Changing a minibinder against an N-acetyltransferase

The binder covers a mixed surface on an N-acetyltransferase from Georgenia yuyongxinii: a glycine-rich loop and neighboring helices that expose aromatic side chains among several arginines. Every structure and outcome here comes from computer prediction, not from laboratory measurement.

Target sequence: MDMVVRQAEEQFEAWVESRYAGRTQFIDDGGRRIFFHTEVAPEFGGQGVAQRLVGGALAQTWAAGLRVVPVCPFVRGYLTRHPELDGTVEAVTRETWHLVRDLLPPEERAAGMPVVEPT

Starting binder, 77 residues: DDEDEFDLDYLYRIFKEQLEFMASEGYMKPISSETIERAYKLAKKKDPYNAISLLFRLILLYELNEEEFEKWLKKNQ

A model of the two together, with the target as the first chain:
């Protein structure tokens, strides 16, 4: 599988040849990179895309001299399974939790949960 | 080393532990383990592929508007 991990403005993307395979989204704040959302395209599920994406994103983030804040469960889970990694990880604090929380509009963003086919 | 996709239940355990810690430290409002589990079960039922992402958004909803959170849970039982 010929996969690349490339940084866009507010996310890293995984691409297999010319097909989008997934992303991990972040906010940069004061030398911190706060990862808050990771997804893999369904047709690439079960192929290790999420792990390669997160691993590549972390490597590039540390190469840029930024600290990692793992709000995203995918990133947090990856770090937990890879204790040998020596890049700087900052614990999720009240401040960083609130930054991620405030990505939603004050009154309606949370009520507009992702549209999933009703059952 | 791990070539498989992340296991949904593993990611849930990771996230639940983080939520419980943050609630105990006062970073977020108190939330019971039962409430987190209710949200997770409904998230899995509603969107099996994106269950963790949906759960994450439900927890943000809980933080921002607990009444709307409970309405969503009741509507989706």
């Amino acid at each position: 599988m010929d996969m690349v991990v490339r940084q866009a403005e507010e996310q890293f993307e995984a691409w297999v040849e010319s097909r989008y395979a997934g992303r991990t989204q972040f906010i940069d704040d004061g030398g911190r990179r706060i990862f808050f959302h990771t997804e893999v395209a369904p047709e690439f599920g079960g192929q290790g895309v999420a792990q390669r994406l997160v691993g590549g994103a972390l490597a590039q983030t540390w190469a840029a001299g930024l600290r990692v804040v793992p709000v995203c469960p995918f990133v947090r889970g990856y770090l937990t399974r890879h204790p040998e990694l020596d890049g700087t990880v900052e614990a999720v604090t009240r401040e960083t939790w609130h930054l991620v929380r405030d990505l939603l509009p004050p009154e309606e963003r949370a009520a507009g949960m992702p549209v999933v086919e009703p059952t | 080393d791990d070539e498989d996709e992340f296991d949904l239940d593993y990611l849930y355990r990771i996230f639940k532990e983080q939520l419980e810690f943050m609630a105990s430290e006062g970073y977020m409002k108190p939330i019971s383990s039962e409430t987190i589990e209710r949200a997770y079960k409904l998230a899995k039922k509603k969107d099996p592929y994106n269950a963790i992402s949906l759960l994450f958004r439900l927890i943000l909803l809980y933080e921002l508007n607990e009444e709307e959170f409970e309405k969503w849970l009741k509507k989706n039982q």

The binder's opening loop lies near target V49 and Q51, and its first helix runs past target P73, F74 and G77. The following loop reaches target R94, while the third helix crosses target W97 and R101. Each mutant is made from, and compared with, the best design so far.

Mutant 1. The Y10->S mutant's predicted affinity for the target decreases. In the first helix, Y10 hydrogen bonds to the backbone of target G77 and rests against G77 and R81. Serine makes no lasting contact, probably because it is too short. Tyrosine stays.

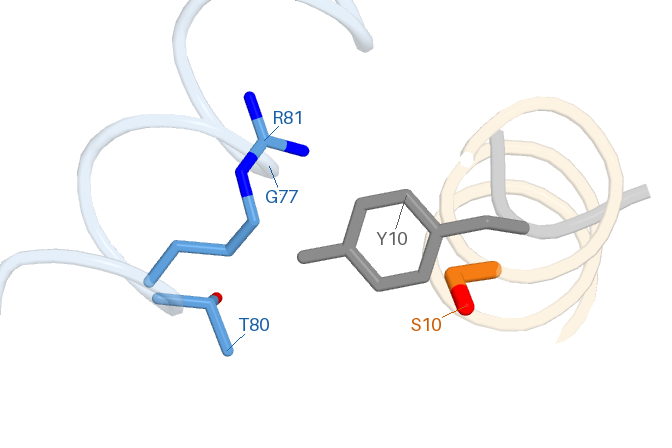
Y10->S beside target G77, T80 and R81, with the old side chain gray, the new one orange and target residues blue. Here and below, any dashes link polar atoms that lie close in one sampled model; some don't hold up in repeat predictions, and the text doesn't count them.

Mutant 2. Note on E5->D: predicted binding goes up. In the opening loop, E5 hydrogen bonds to the backbone of target V49, whereas D5 bonds to that of G48. Binder L54 also gains contact with target A111. The shorter acid may fit the glycine-rich loop more neatly, and it is carried forward.

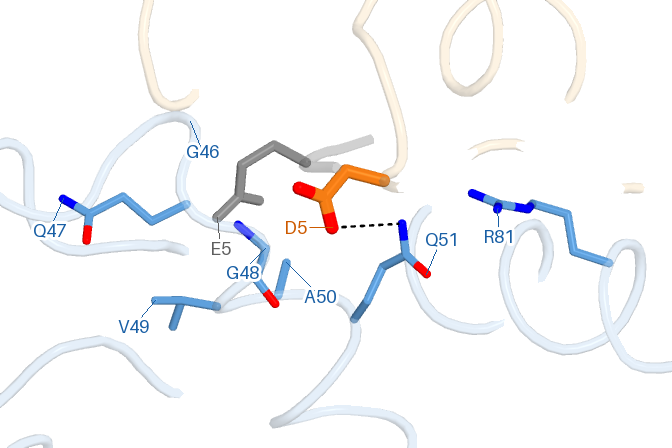
E5->D near target G48, V49, A50 and Q51.

Mutant 3. Here's what L11->E/F56->Y does to this binder: it sharply lowers predicted affinity, leaving no reliable model of the complex. L11, in the first helix, had covered target F74, and F56, in the third, had met target V71, P73, W97 and V100. A charge or an added hydroxyl could be costly on this oily surface, but neither is tested alone. Both are dropped.

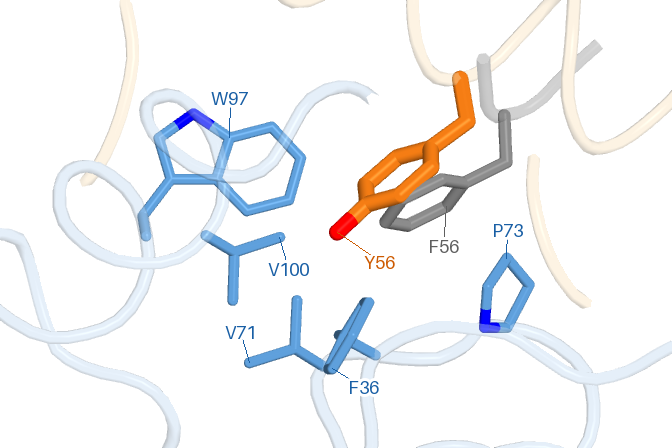
F56->Y among target F36, V71, P73, W97 and V100.

Mutant 4. The L64->A mutant's computed affinity falls. L64, in the third helix, leans on target R101, while alanine touches P106 instead. Binder I52 and F56 also lose target F74 and P73, suggesting that the smaller side chain lets the helix shift here. Leucine stays.

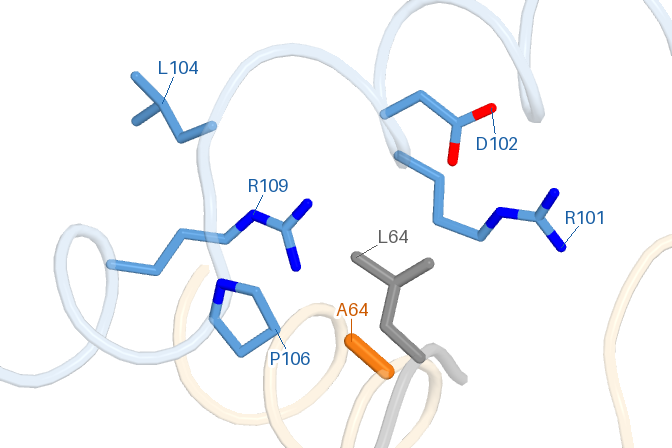
L64->A near target R101, L104, P106 and R109.

Mutant 5. Note on Y27->Q: predicted binding drops steeply. Loop residue Y27 lies against target T93 and R94, and its backbone hydrogen bonds to target H98. Glutamine keeps the T93 and R94 contacts and bonds to R94's backbone, but the H98 bond disappears. The aromatic ring may hold this loop in position, and it is retained.

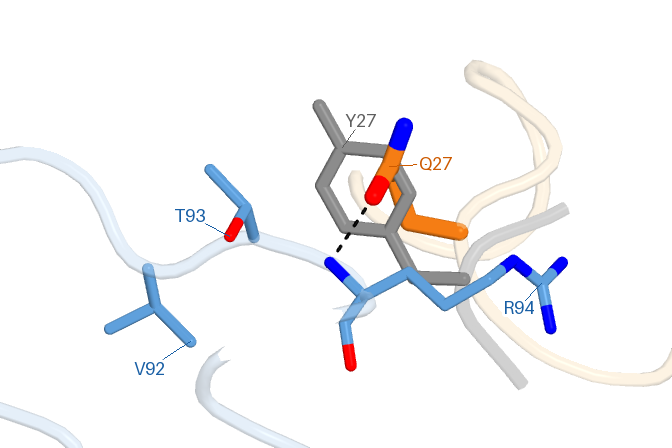
Y27->Q beside target V92, T93 and R94.

Mutant 6. F15->M leaves predicted affinity about unchanged. Both side chains reach from the first helix to target P73, so a flexible hydrophobic group seems to serve as well as a ring. Without a gain, F15 stays.

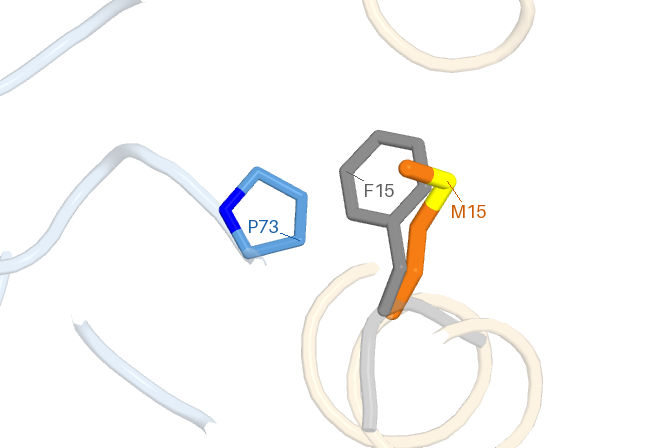
F15->M beside target P73.

Mutant 7. The E3->N mutant's modelled affinity is maintained. E3, in the opening loop, has no persistent target contact. N3 forms a backbone-to-backbone hydrogen bond with target G48, which brings no evident benefit, and it is not kept.

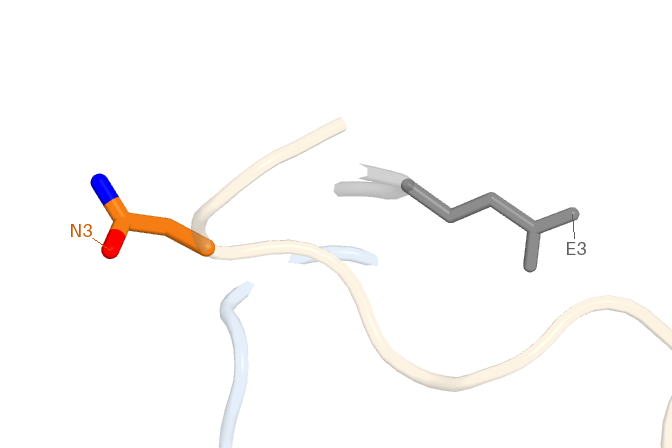
E3->N, with the old binder laid onto the new pose and no target residue close enough to draw.

Mutant 8. Note on L60->E/E63->L: predicted binding falls sharply, and the binder cannot be placed with confidence. In the third helix, L60 had nestled against target W97, R101 and L104, while E63 formed a salt bridge with R101. The swap puts charge on a hydrophobic patch and removes an ion pair; either could be responsible. Both changes are discarded.

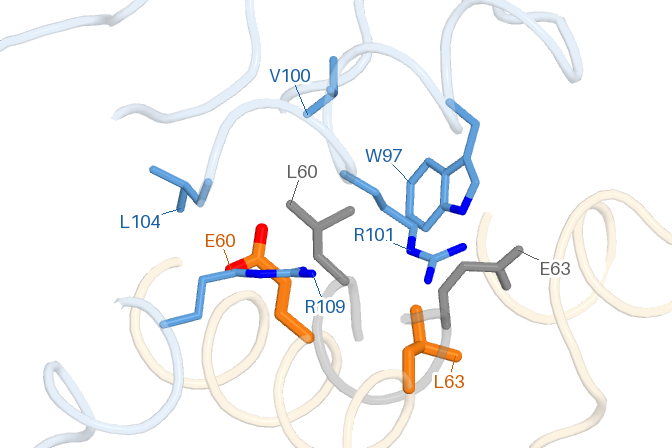
L60->E/E63->L near target W97, V100, R101 and L104.

Mutant 9. Here's what D5->L does: it keeps predicted affinity roughly level. Leucine gives up the hydrogen bond to target G48's backbone and lies against target Q51, Y78 and R81. That packing plausibly offsets the lost bond. D5 stays.

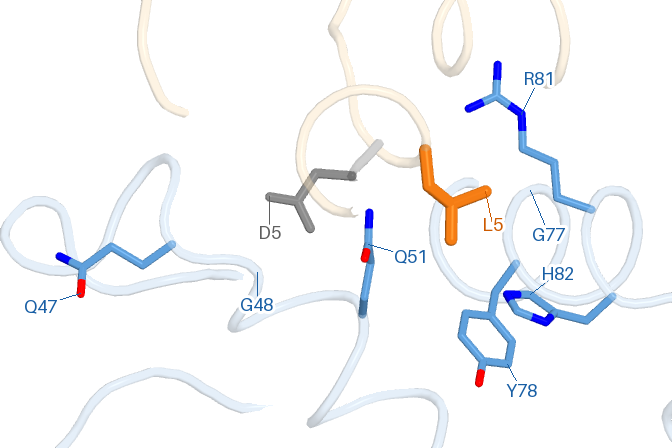
D5->L near target G48, Q51, Y78 and R81.

Mutant 10. The M22->L mutant's predicted affinity increases. Both side chains sit in the first helix against target W97, and binder D5 gains a hydrogen bond to target A50's backbone. The local contacts do not explain the gain, though less flexible leucine may settle more readily on the tryptophan. L22 is carried forward.

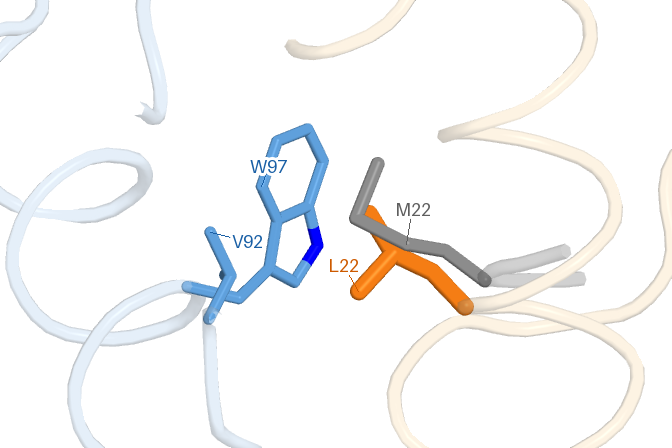
M22->L beside target V92 and W97.

Mutant 11. Note on Y10->F: computed binding stays put. Phenylalanine cannot make the hydrogen bond to target G77, but it covers G77, T80 and R81. Set beside the serine mutant, this suggests that the ring contributes more than the hydroxyl. Y10 stays.

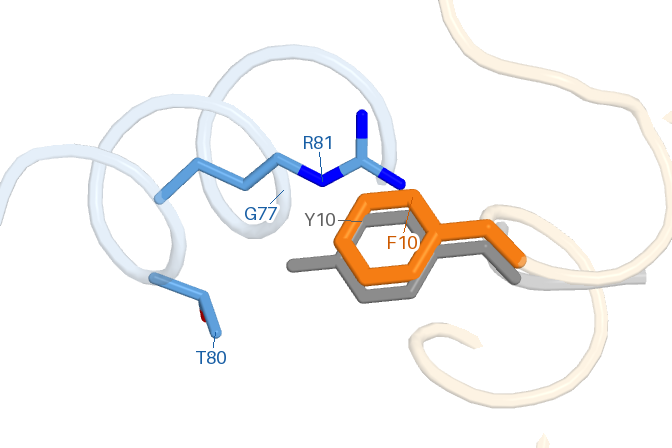
Y10->F beside target G77, T80 and R81.

Mutant 12. D4->N/L11->S greatly lowers predicted affinity. Loop residue D4 had touched target G46 and bonded through its backbone to target Q51; asparagine only grazes them. S11 likewise only brushes target P73 and F74, where leucine had sat against F74. Lost hydrophobic cover is a plausible cause, although the changes cannot be separated. Neither is kept.

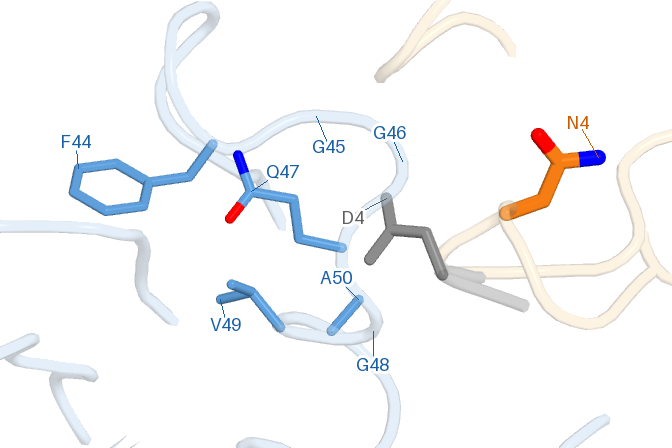
D4->N near target G45, G46, Q47 and G48.

Mutant 13. The E3->S mutant's predicted affinity holds steady. Old and new side chains alike only skim target G48 and Q51, as befits a peripheral position. E3 stays.

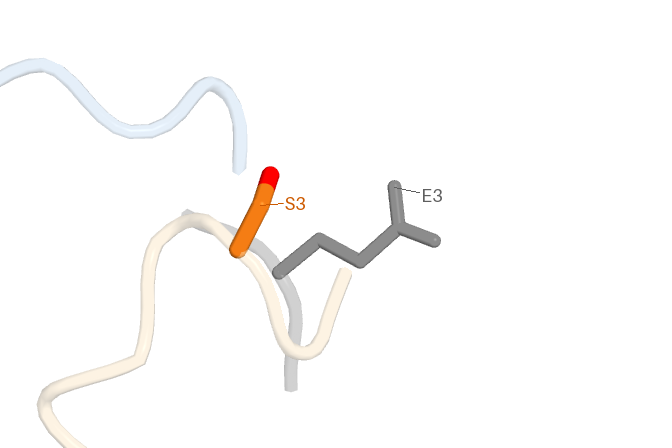
E3->S, with no target residue close enough to draw.

Mutant 14. Note on Y10->E/F56->H: predicted binding rises. E10 gives up tyrosine's contacts with target G77 and R81 and makes no stable replacement. H56 keeps target V71 and W97, trades V100 for P73, and hydrogen bonds to the backbone of target F36. Binder R57 also gains a salt bridge with target E108. Histidine can both pack and hydrogen bond, which may suit a site where a strand borders hydrophobic residues, but neither change is isolated. Both are carried forward.

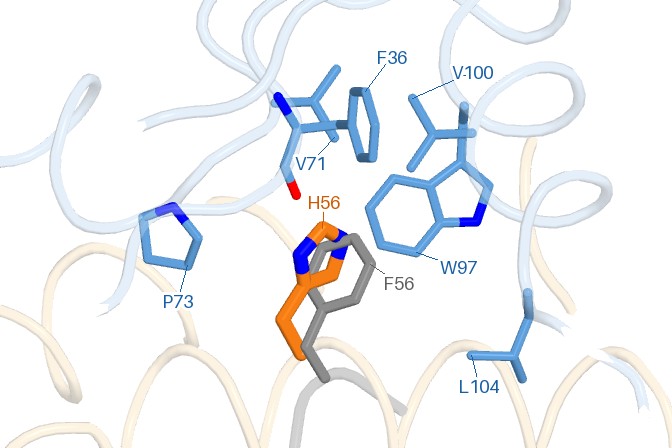
F56->H among target F36, V71, P73, W97 and V100.

Mutant 15. Here's what L22->M/Y27->V does to this binder: it lowers predicted affinity greatly. M22 still meets target W97 and adds V92. V27 touches target V92, T93, R94 and W97, yet loses the H98 bond, as glutamine did. Binder E63 also loses its salt bridge with target R101. Each change resembles an earlier unfavorable choice, so both may contribute, and both are dropped.

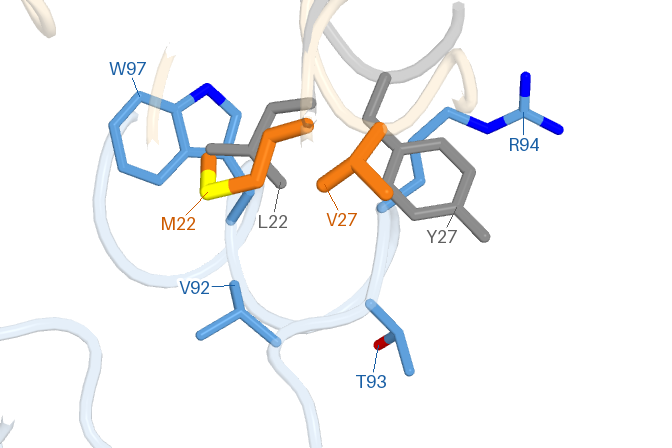
L22->M/Y27->V near target V92, T93, R94 and W97.

Mutant 16. The F15->L/L64->A mutant's modelled affinity is about the same. Leucine preserves the contact with target P73, while alanine keeps target R101 but loses L104 and R109. Binder E10 gains a salt bridge with target R81, which may compensate. The cost of alanine at 64 thus seems to depend on the surrounding sequence. Neither change is adopted.

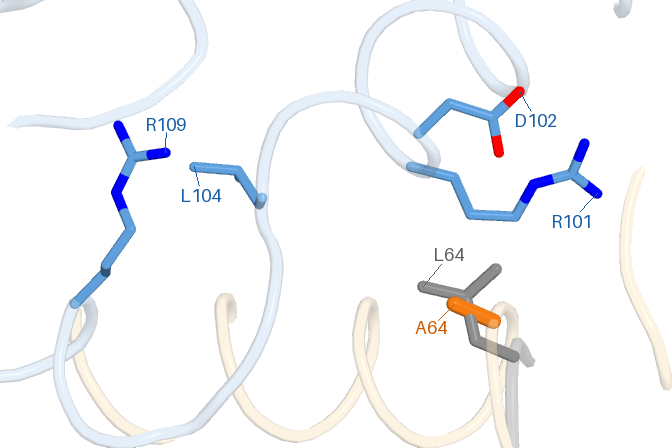
L64->A near target R101, L104 and R109.

Mutant 17. Note on L19->F/L60->V: predicted binding goes down. F19, in the first helix, meets target W97 as leucine did. V60 keeps target W97 and R101 but exchanges V100 for L104. Such similar contacts leave the decline unexplained, though a bulkier ring or a shorter, branched side chain could fit less well around W97. Both leucines stay.

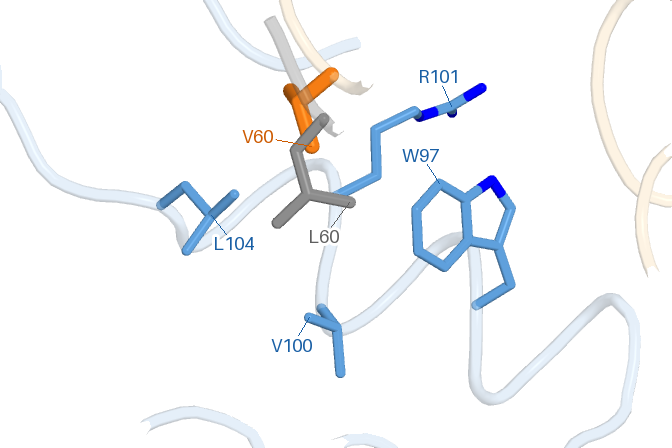
L60->V among target W97, V100, R101 and L104.

The best design overall is mutant 14, which carries E5->D/Y10->E/M22->L/F56->H. Its modelled interface is confident, and its predicted binding is far better than the starting binder's.

Final binder: DDEDDFDLDELYRIFKEQLEFLASEGYMKPISSETIERAYKLAKKKDPYNAISLLHRLILLYELNEEEFEKWLKKNQ

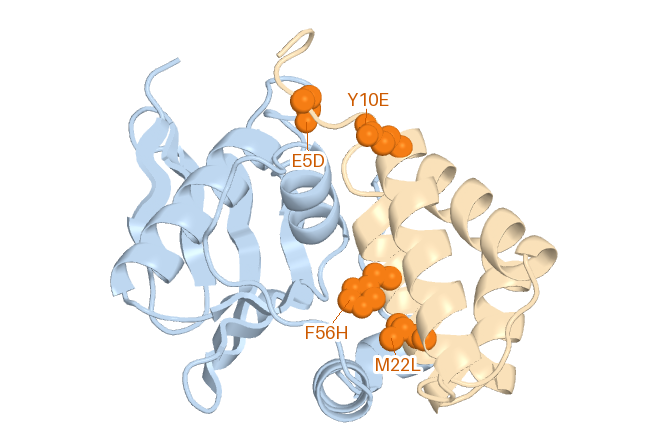
The final complex, with the target pale blue, the binder pale orange and side chains that differ from the start as orange spheres.

The predictions favor hydrophobic cover for two patches on this target. Binder F6, L11, F15 and I52 cover the patch around target P73 and F74, with methionine also tolerated at 15. Binder L19, L22, M28, I59 and L60 surround target W97, with leucine preferred to methionine at 22.

Around those patches, the predictions favor tyrosine at binder position 27 against target T93 and R94, and aspartate over glutamate at 5, by the glycine-rich loop. The best design also has H56 bonding to the target's backbone, and R57 and E63 paired with target E108 and R101. Binder position 3 tolerates other polar residues, while the value of a ring at 10 or leucine at 64 appears to depend on context.

The predictions argue against replacing Y27 with glutamine or valine. They also caution against polar or charged side chains at binder positions 11 and 60, and against losing the E63 salt bridge, although that evidence comes only from paired changes.